# Minibinder design against DNA polymerase subunit beta

The target is DNA polymerase subunit beta from a Phycisphaerae bacterium.

Target sequence: MRTIEGLYDSKQIEHFCRRWSVVQLSLFGSVTRDDFLPESDVDVLVRFAPGRTLTLDSYTTMREELSALFAGREIDLVEEGRLADPYRRYEILRTREVIYGR

Starting binder sequence: MSQEEALSELKLVVRNNKALIKFFKKGDKGMKAKKYEKMYNFNREENEELLEILKSFEVDEEMRKELKELDKLEGEVEKAYKEAKRKAEELEAQ

Predicted complex (target, then binder):
Amino acid sequence: MRTIEGLYDSKQIEHFCRRWSVVQLSLFGSVTRDDFLPESDVDVLVRFAPGRTLTLDSYTTMREELSALFAGREIDLVEEGRLADPYRRYEILRTREVIYGR
Amino acid sequence: MSQEEALSELKLVVRNNKALIKFFKKGDKGMKAKKYEKMYNFNREENEELLEILKSFEVDEEMRKELKELDKLEGEVEKAYKEAKRKAEELEAQ
Repeated sequence: MRTIEGLYDSKQIEHFCRRWSVVQLSLFGSVTRDDFLPESDVDVLVRFAPGRTLTLDSYTTMREELSALFAGREIDLVEEGRLADPYRRYEILRTREVIYGR
Repeated sequence: MSQEEALSELKLVVRNNKALIKFFKKGDKGMKAKKYEKMYNFNREENEELLEILKSFEVDEEMRKELKELDKLEGEVEKAYKEAKRKAEELEAQ
């Protein structure tokens, strides 16, 4: 079993979240399972403070910053507030691992 | 949690309940009755958790309107869930 704690620096994640007004950051998908590979993308779920949402610019910049925090891996960045499909939302929230916030 | 944040969370929960009603009414070919039940229970738990948090907040006019809407939607979710579950159980029995 591989723990995800070795994939990131908690202080760097905290700094990122404060910078972008992210109140909770979670990992989901293969990174939380045994089929996670060295070349796998990292699926990241963010919840923003009220009044903030992803734009094209912030999406691009946040993805690049997160990639650097995860050793150059490609990032699939998802905003929790934009998860409208009930089944996908349920599956992500049920299986995610919260690494910052409540 | 601020009063503004609490209202924002309540509005998001209202939206999620509306989306869930549509999901249950449409149905998903092949989805098992047990999965519908797990989704229904998960949603109830989310609603209950927020309502518990809101006990610490004053209920202004805007929050009262959203709370009344959520109460109405919870009844609609239950009805749609029961019908979706019933249809799924019928297919599983074939």

All structures and binding outcomes here are computed, and none has been measured.

## The binder helices and the target's P86–Y90 patch

Is the S8->K + K38->M + M39->F candidate predicted to bind worse than the starting design?

Yes, far worse. Originally, binder S8 on helix 1 rests against target P50, while on helix 2 K38 grazes target Y90 and M39 lies across P86, Y87 and Y90. The candidate cannot be placed reliably on the target. A rigid ring may fit poorly where flexible methionine sat, but the other mutations could contribute.

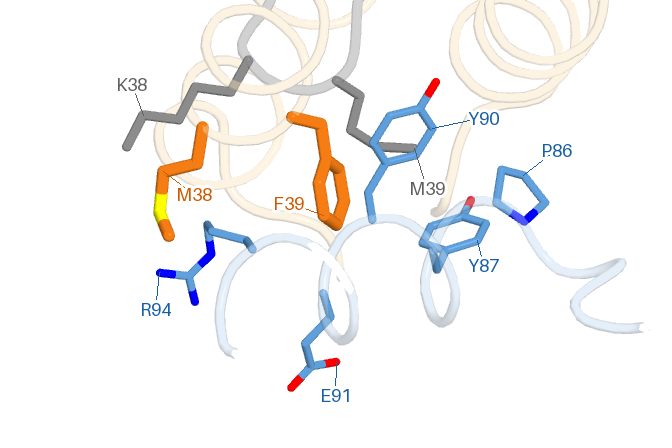
Binder M39->F + K38->M near target P86, Y87 and Y90, with old side chains gray, new ones orange and target residues blue. Throughout, dashed lines are the polar contacts of just the one model drawn; the discussion ignores those that don't recur across predictions.

What does M39->Y + F42->Y do to the predicted strength of the complex?

It weakens it greatly, leaving no dependable binding arrangement. Binder M39 and F42, a turn apart on helix 2, together cover target P86, Y87, Y90 and L93. Tyrosines add bulk and hydroxyl groups, which this largely nonpolar patch may not accommodate.

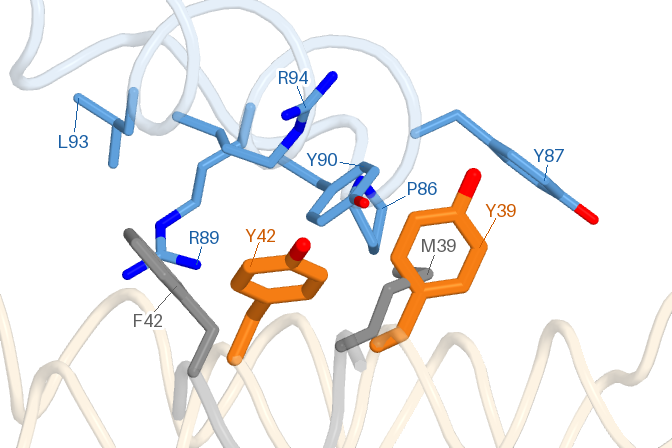
Binder M39->Y + F42->Y beside target P86, Y87, Y90 and L93.

Does R15->I + A19->W + M39->V compromise predicted recognition of the target?

Yes, recognition suffers. On binder helix 1, R15 hydrogen-bonds to the backbone of target G81 and L83, which isoleucine's side chain cannot do. W19 meets target A84 instead of P86, while V39 keeps methionine's partners. Binder L20 and K38 gain contact with P86 and Y90, but K35 loses its salt bridge to target E91. The lost polar bonds may outweigh the added packing.

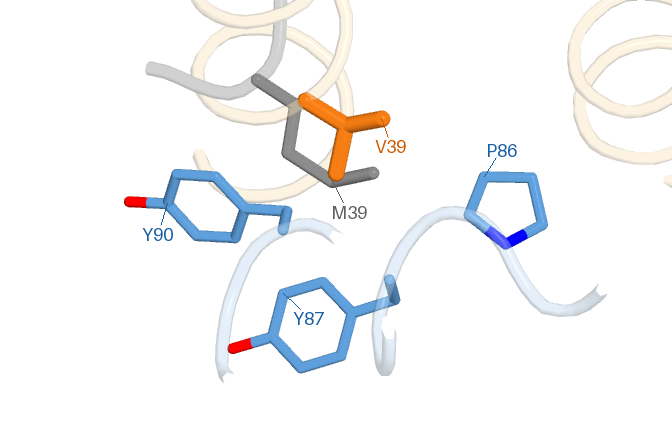
Binder M39->V against target P86, Y87 and Y90.

How does S8->T + N16->Y fare in the predictions against the best design so far?

It fares worse. Binder N16 on helix 1 leans on target R89, and tyrosine reaches P86 as well. However, T8 only brushes target P50, where serine sat closely. The looser contact or the bulky ring could be responsible.

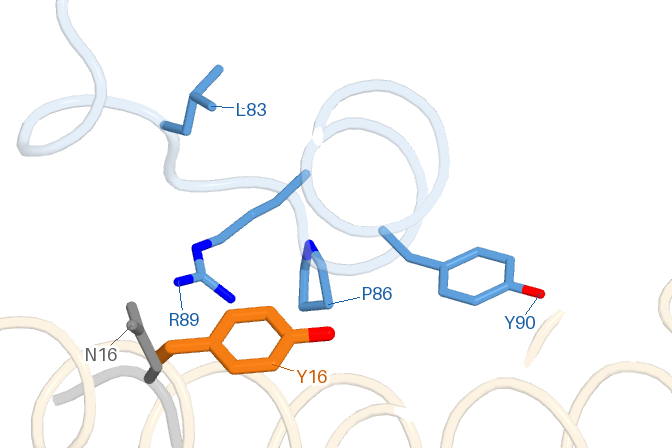
Binder N16->Y near target P86 and R89.

What would you expect F23->I + F42->L to do to binding strength, if anything?

Probably weaken it sharply, as the prediction finds no convincing complex. Binder F23 on helix 1 covers target P86 and Y87, and F42 covers Y90 and L93. Both replacements remain hydrophobic, which suggests that ring size or shape matters at one or both positions.

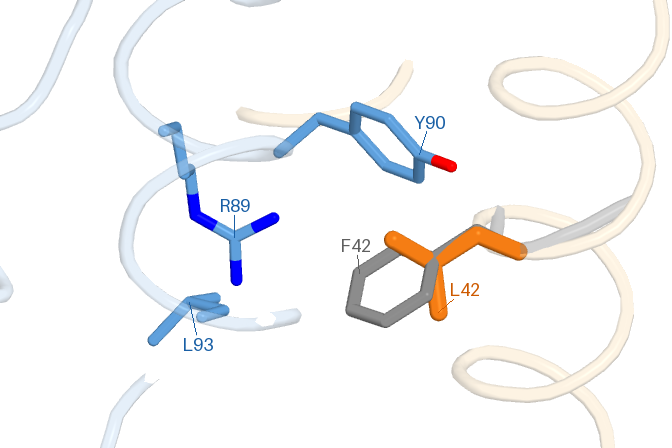
Binder F42->L near target Y90 and L93, with the candidate overlaid on the earlier design's pose.

## Around target A84, Y87 and R89

Is the A19->N + M31->I candidate predicted to bind worse than the best design so far?

No, it is better, and both mutations are carried forward. Binder N19 keeps alanine's contact with target P86 and adds a hydrogen bond to the backbone of A84. In the binder's loop, I31 meets target Y87 as methionine did. An amide suits exposed loop backbone, so the new bond is a plausible cause, though neither mutation is tested alone.

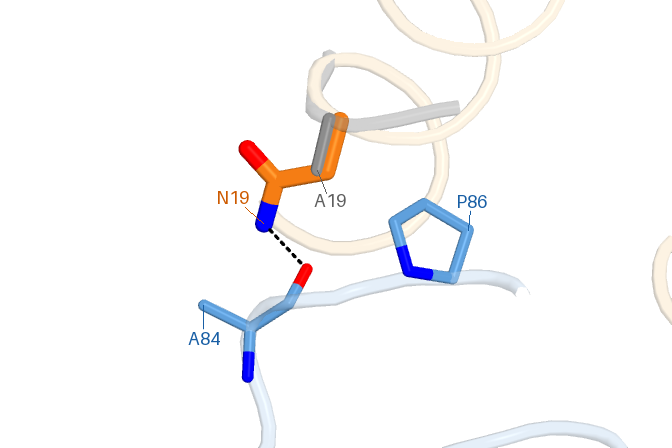
Binder A19->N beside target A84 and P86.

What does K35->R + M39->L do to the modelled strength of the complex?

It weakens it. Binder K35 on helix 2 lies along target Y87 and Y90 and pairs with E91, despite the positive R94 nearby. Arginine retains only Y87, and L39 retains only Y90. Binder N19 also comes away from P86, and I31 from Y87. Even chemically similar replacements seem able to disturb this fit.

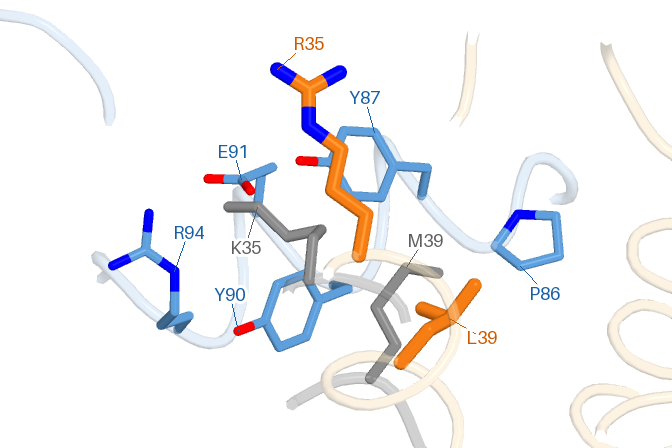
Binder K35->R + M39->L near target Y87, Y90 and E91.

Does E9->D + N16->D + E46->D compromise predicted recognition?

Yes, it does. Binder D9 on helix 1, whose predecessor skimmed target R47, forms a salt bridge with R102, and D16 forms one with R89. Binder M1 and E4 also settle against R102 and P50. On helix 2, however, E46's salt bridge to R89 disappears, presumably because aspartate is shorter. The new charge pairs do not appear to compensate.

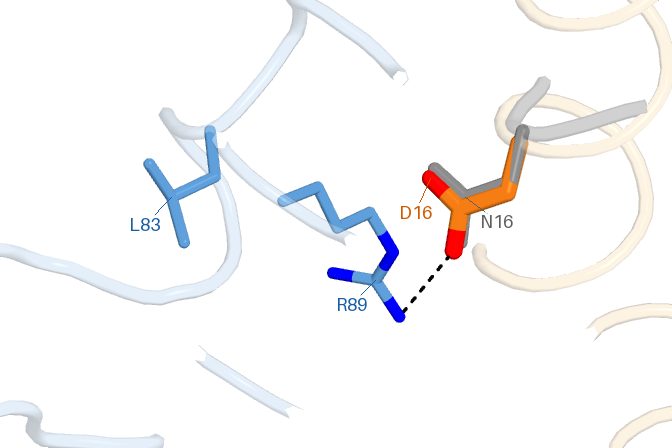
Binder N16->D near target L83 and R89.

## The G81 region and the interface rim

How is E4->A + L12->E + Y36->I predicted to fare against the best design so far?

It fares better, and all three mutations are kept. On binder helix 1, A4 gives up a faint contact with target P50, and position 12 goes from grazing G81 to placing a negative charge near E80. Position 36 on helix 2 makes no lasting contact either way. Binder R15 loses its hydrogen bond to L83 but also leaves the like-charged R89. That may relieve repulsion, though the contacts do not clearly explain the gain.

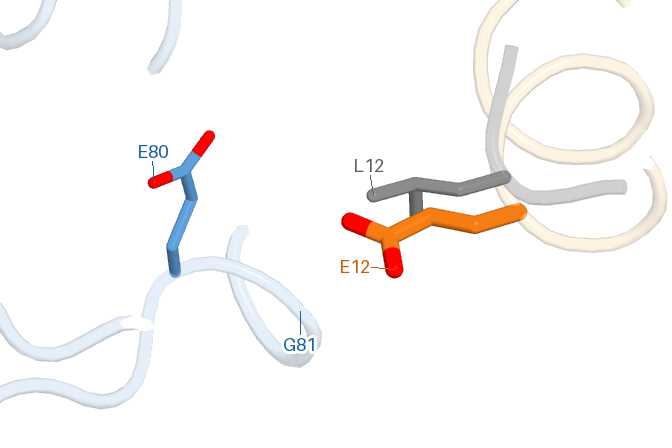
Binder L12->E near target E80 and G81.

What would you expect K38->A + E61->P to do to binding strength?

Probably nothing, so the best design so far stands. Binder position 38 only skims target Y90 as either lysine or alanine, and position 61 on helix 3 stays off the interface. The long side chain at 38 appears dispensable.

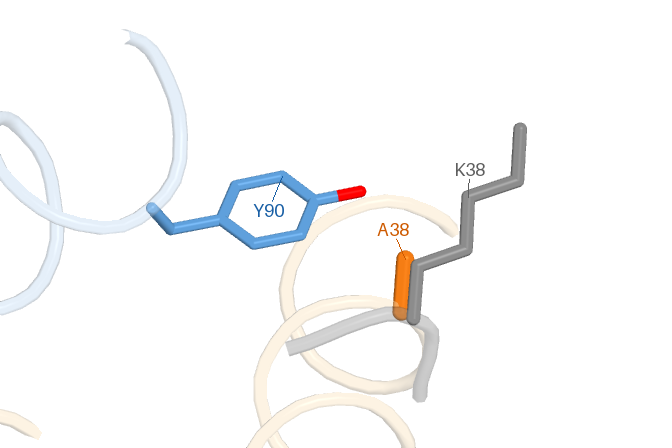
Binder K38->A beside target Y90.

Is the L20->E + K38->N candidate predicted to bind worse than the best design so far?

Yes, it is worse. Binder L20 on helix 1 now sits against target P86, whereas glutamate hardly reaches it. A charged group is a poor partner for proline's nonpolar ring. N38 keeps the faint Y90 contact, but asparagine is less suited to a helix and may contribute too.

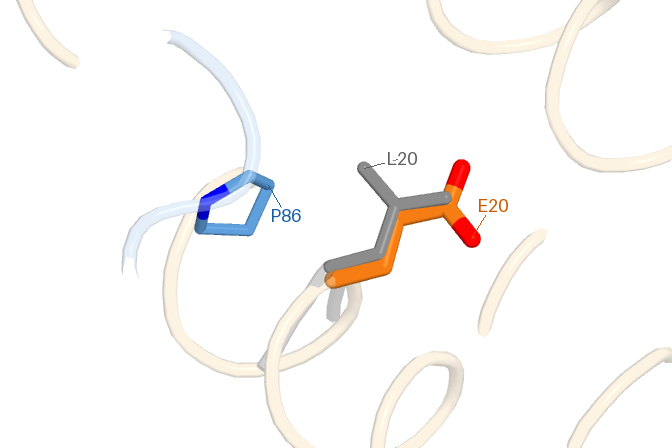
Binder L20->E beside target P86.

What does E9->D + M39->Y + F42->Y do to the computed strength of the complex?

It weakens it severely, and no trustworthy docking emerges. Binder E9 has no regular target partner in this design, while M39 and F42 still cover the patch from P86 to L93. The same tyrosine pair was equally disruptive without E9->D, making it the likely cause.

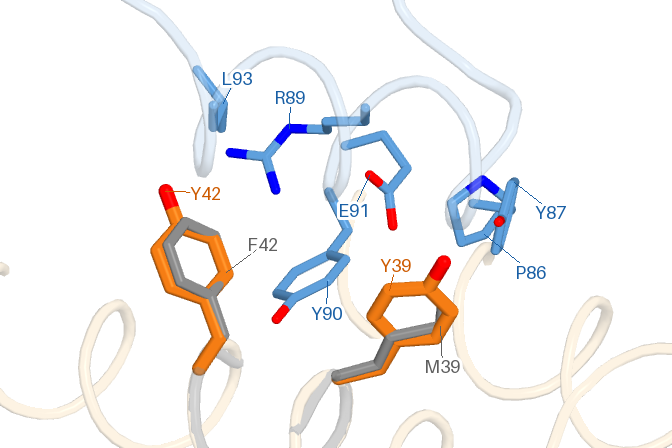
Binder M39->Y + F42->Y near target P86, Y87, Y90 and L93, with the candidate overlaid on the earlier design's pose.

Does V13->A + R15->K + E69->K compromise predicted recognition?

No, recognition improves, and this becomes the best design so far. Binder R15 had come to make only glancing contact with target G81, whereas K15 hydrogen-bonds to its backbone. Binder N19 also nestles against A84. Positions 13 on helix 1 and 69 on helix 3 have no lasting target contacts, so lysine's bond is the most visible explanation, although it is not isolated.

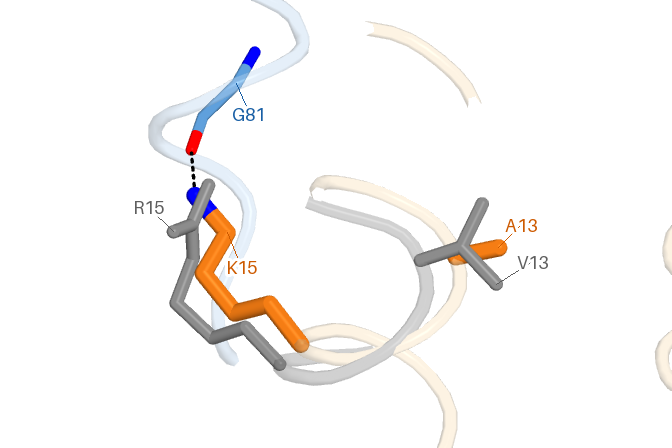
Binder R15->K + V13->A, with target G81.

## The P50 contact and the edge of Y90

How does E5->V + K38->N fare in the predictions against the best design so far?

It fares far worse. Binder position 5 on helix 1 still touches target P50, and position 38 still grazes Y90. Yet binder N19 loses its packing against A84 and P86. A subtle shift of the binder is possible, but the mutated residues' own contacts do not explain so large a drop.

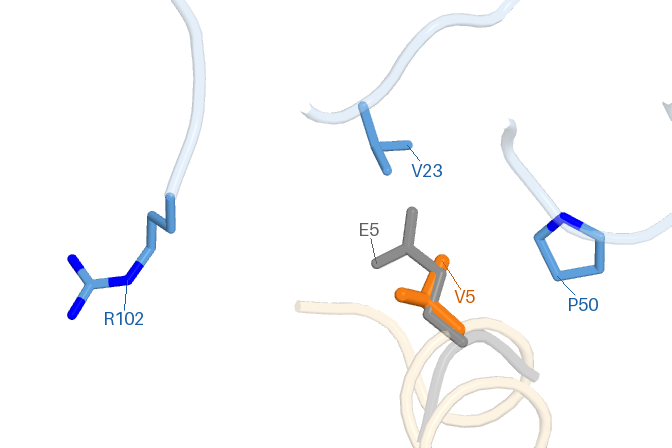
Binder E5->V near target V23, P50 and R102.

What would you expect K38->A + E61->P + R64->K to do to binding strength?

Probably nothing notable, and the mutations are not kept. Binder A38 brushes target Y90 as lysine did, and positions 61 and 64 on helix 3 remain clear of the target. Binder N19 loses its packing against A84, apparently at little cost.

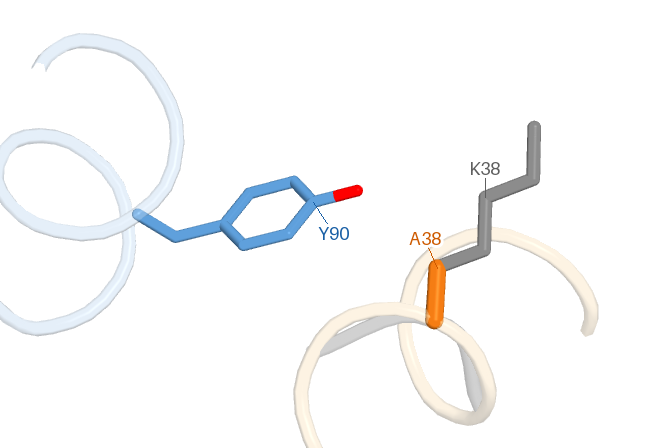
Binder K38->A next to target Y90.

Is the M1->Q + K38->A + E83->I candidate predicted to bind worse than the best design so far?

Yes, it is worse. At the binder's tip, Q1 gains a fleeting contact with target R102, while binder position 83 on helix 3 stays off the interface. A38 still skims Y90, and N19 again loosens from A84. Both of those were tolerated before, which points toward M1->Q or E83->I, though the contacts offer no clear reason.

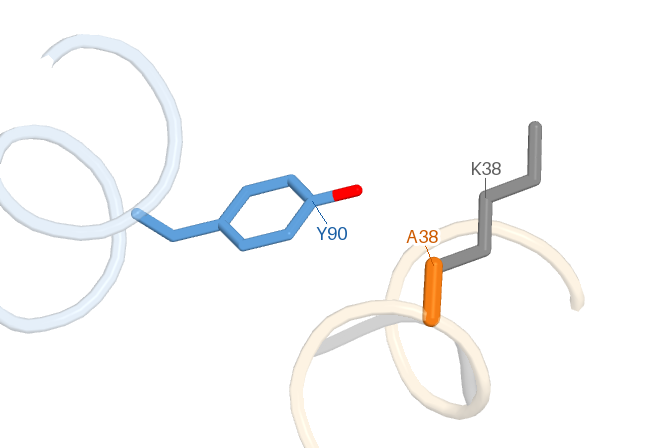
Binder K38->A alongside target Y90.

## What this target wants from a binder

The best design overall carries E4->A + L12->E + V13->A + R15->K + A19->N + M31->I + Y36->I + E69->K. It has a confidently modelled interface and is predicted to bind far better than the starting design.

Final binder sequence: MSQAEALSELKEAVKNNKNLIKFFKKGDKGIKAKKIEKMYNFNREENEELLEILKSFEVDEEMRKELKKLDKLEGEVEKAYKEAKRKAEELEAQ

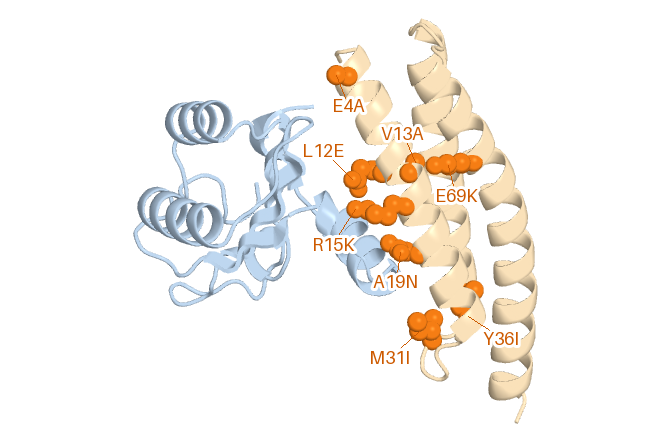
The whole final complex, with the target pale blue, the binder pale orange and side chains that differ from the start as orange spheres.

The predictions favor a hydrophobic core over target P86, Y87, Y90 and L93: phenylalanines at binder positions 23 and 42, flexible methionine at 39, leucine at 20 and a nonpolar side chain at 31.

Around that core, they favor hydrogen-bond donors facing the target's backbone, with binder K15 reaching G81 and N19 reaching A84. Binder K35 and E46 supply long, charged side chains for target E91 and R89. Binder N16 also rests against R89, and E5 and S8 meet P50.

The predictions disfavor replacing M39 or the two phenylalanines, introducing charge at 20, lengthening 35 to arginine or shortening 46 to aspartate. Binder position 38 tolerates alanine, but both candidates with asparagine there fare worse. Because mutations were always tested in groups, each single-position preference remains an inference.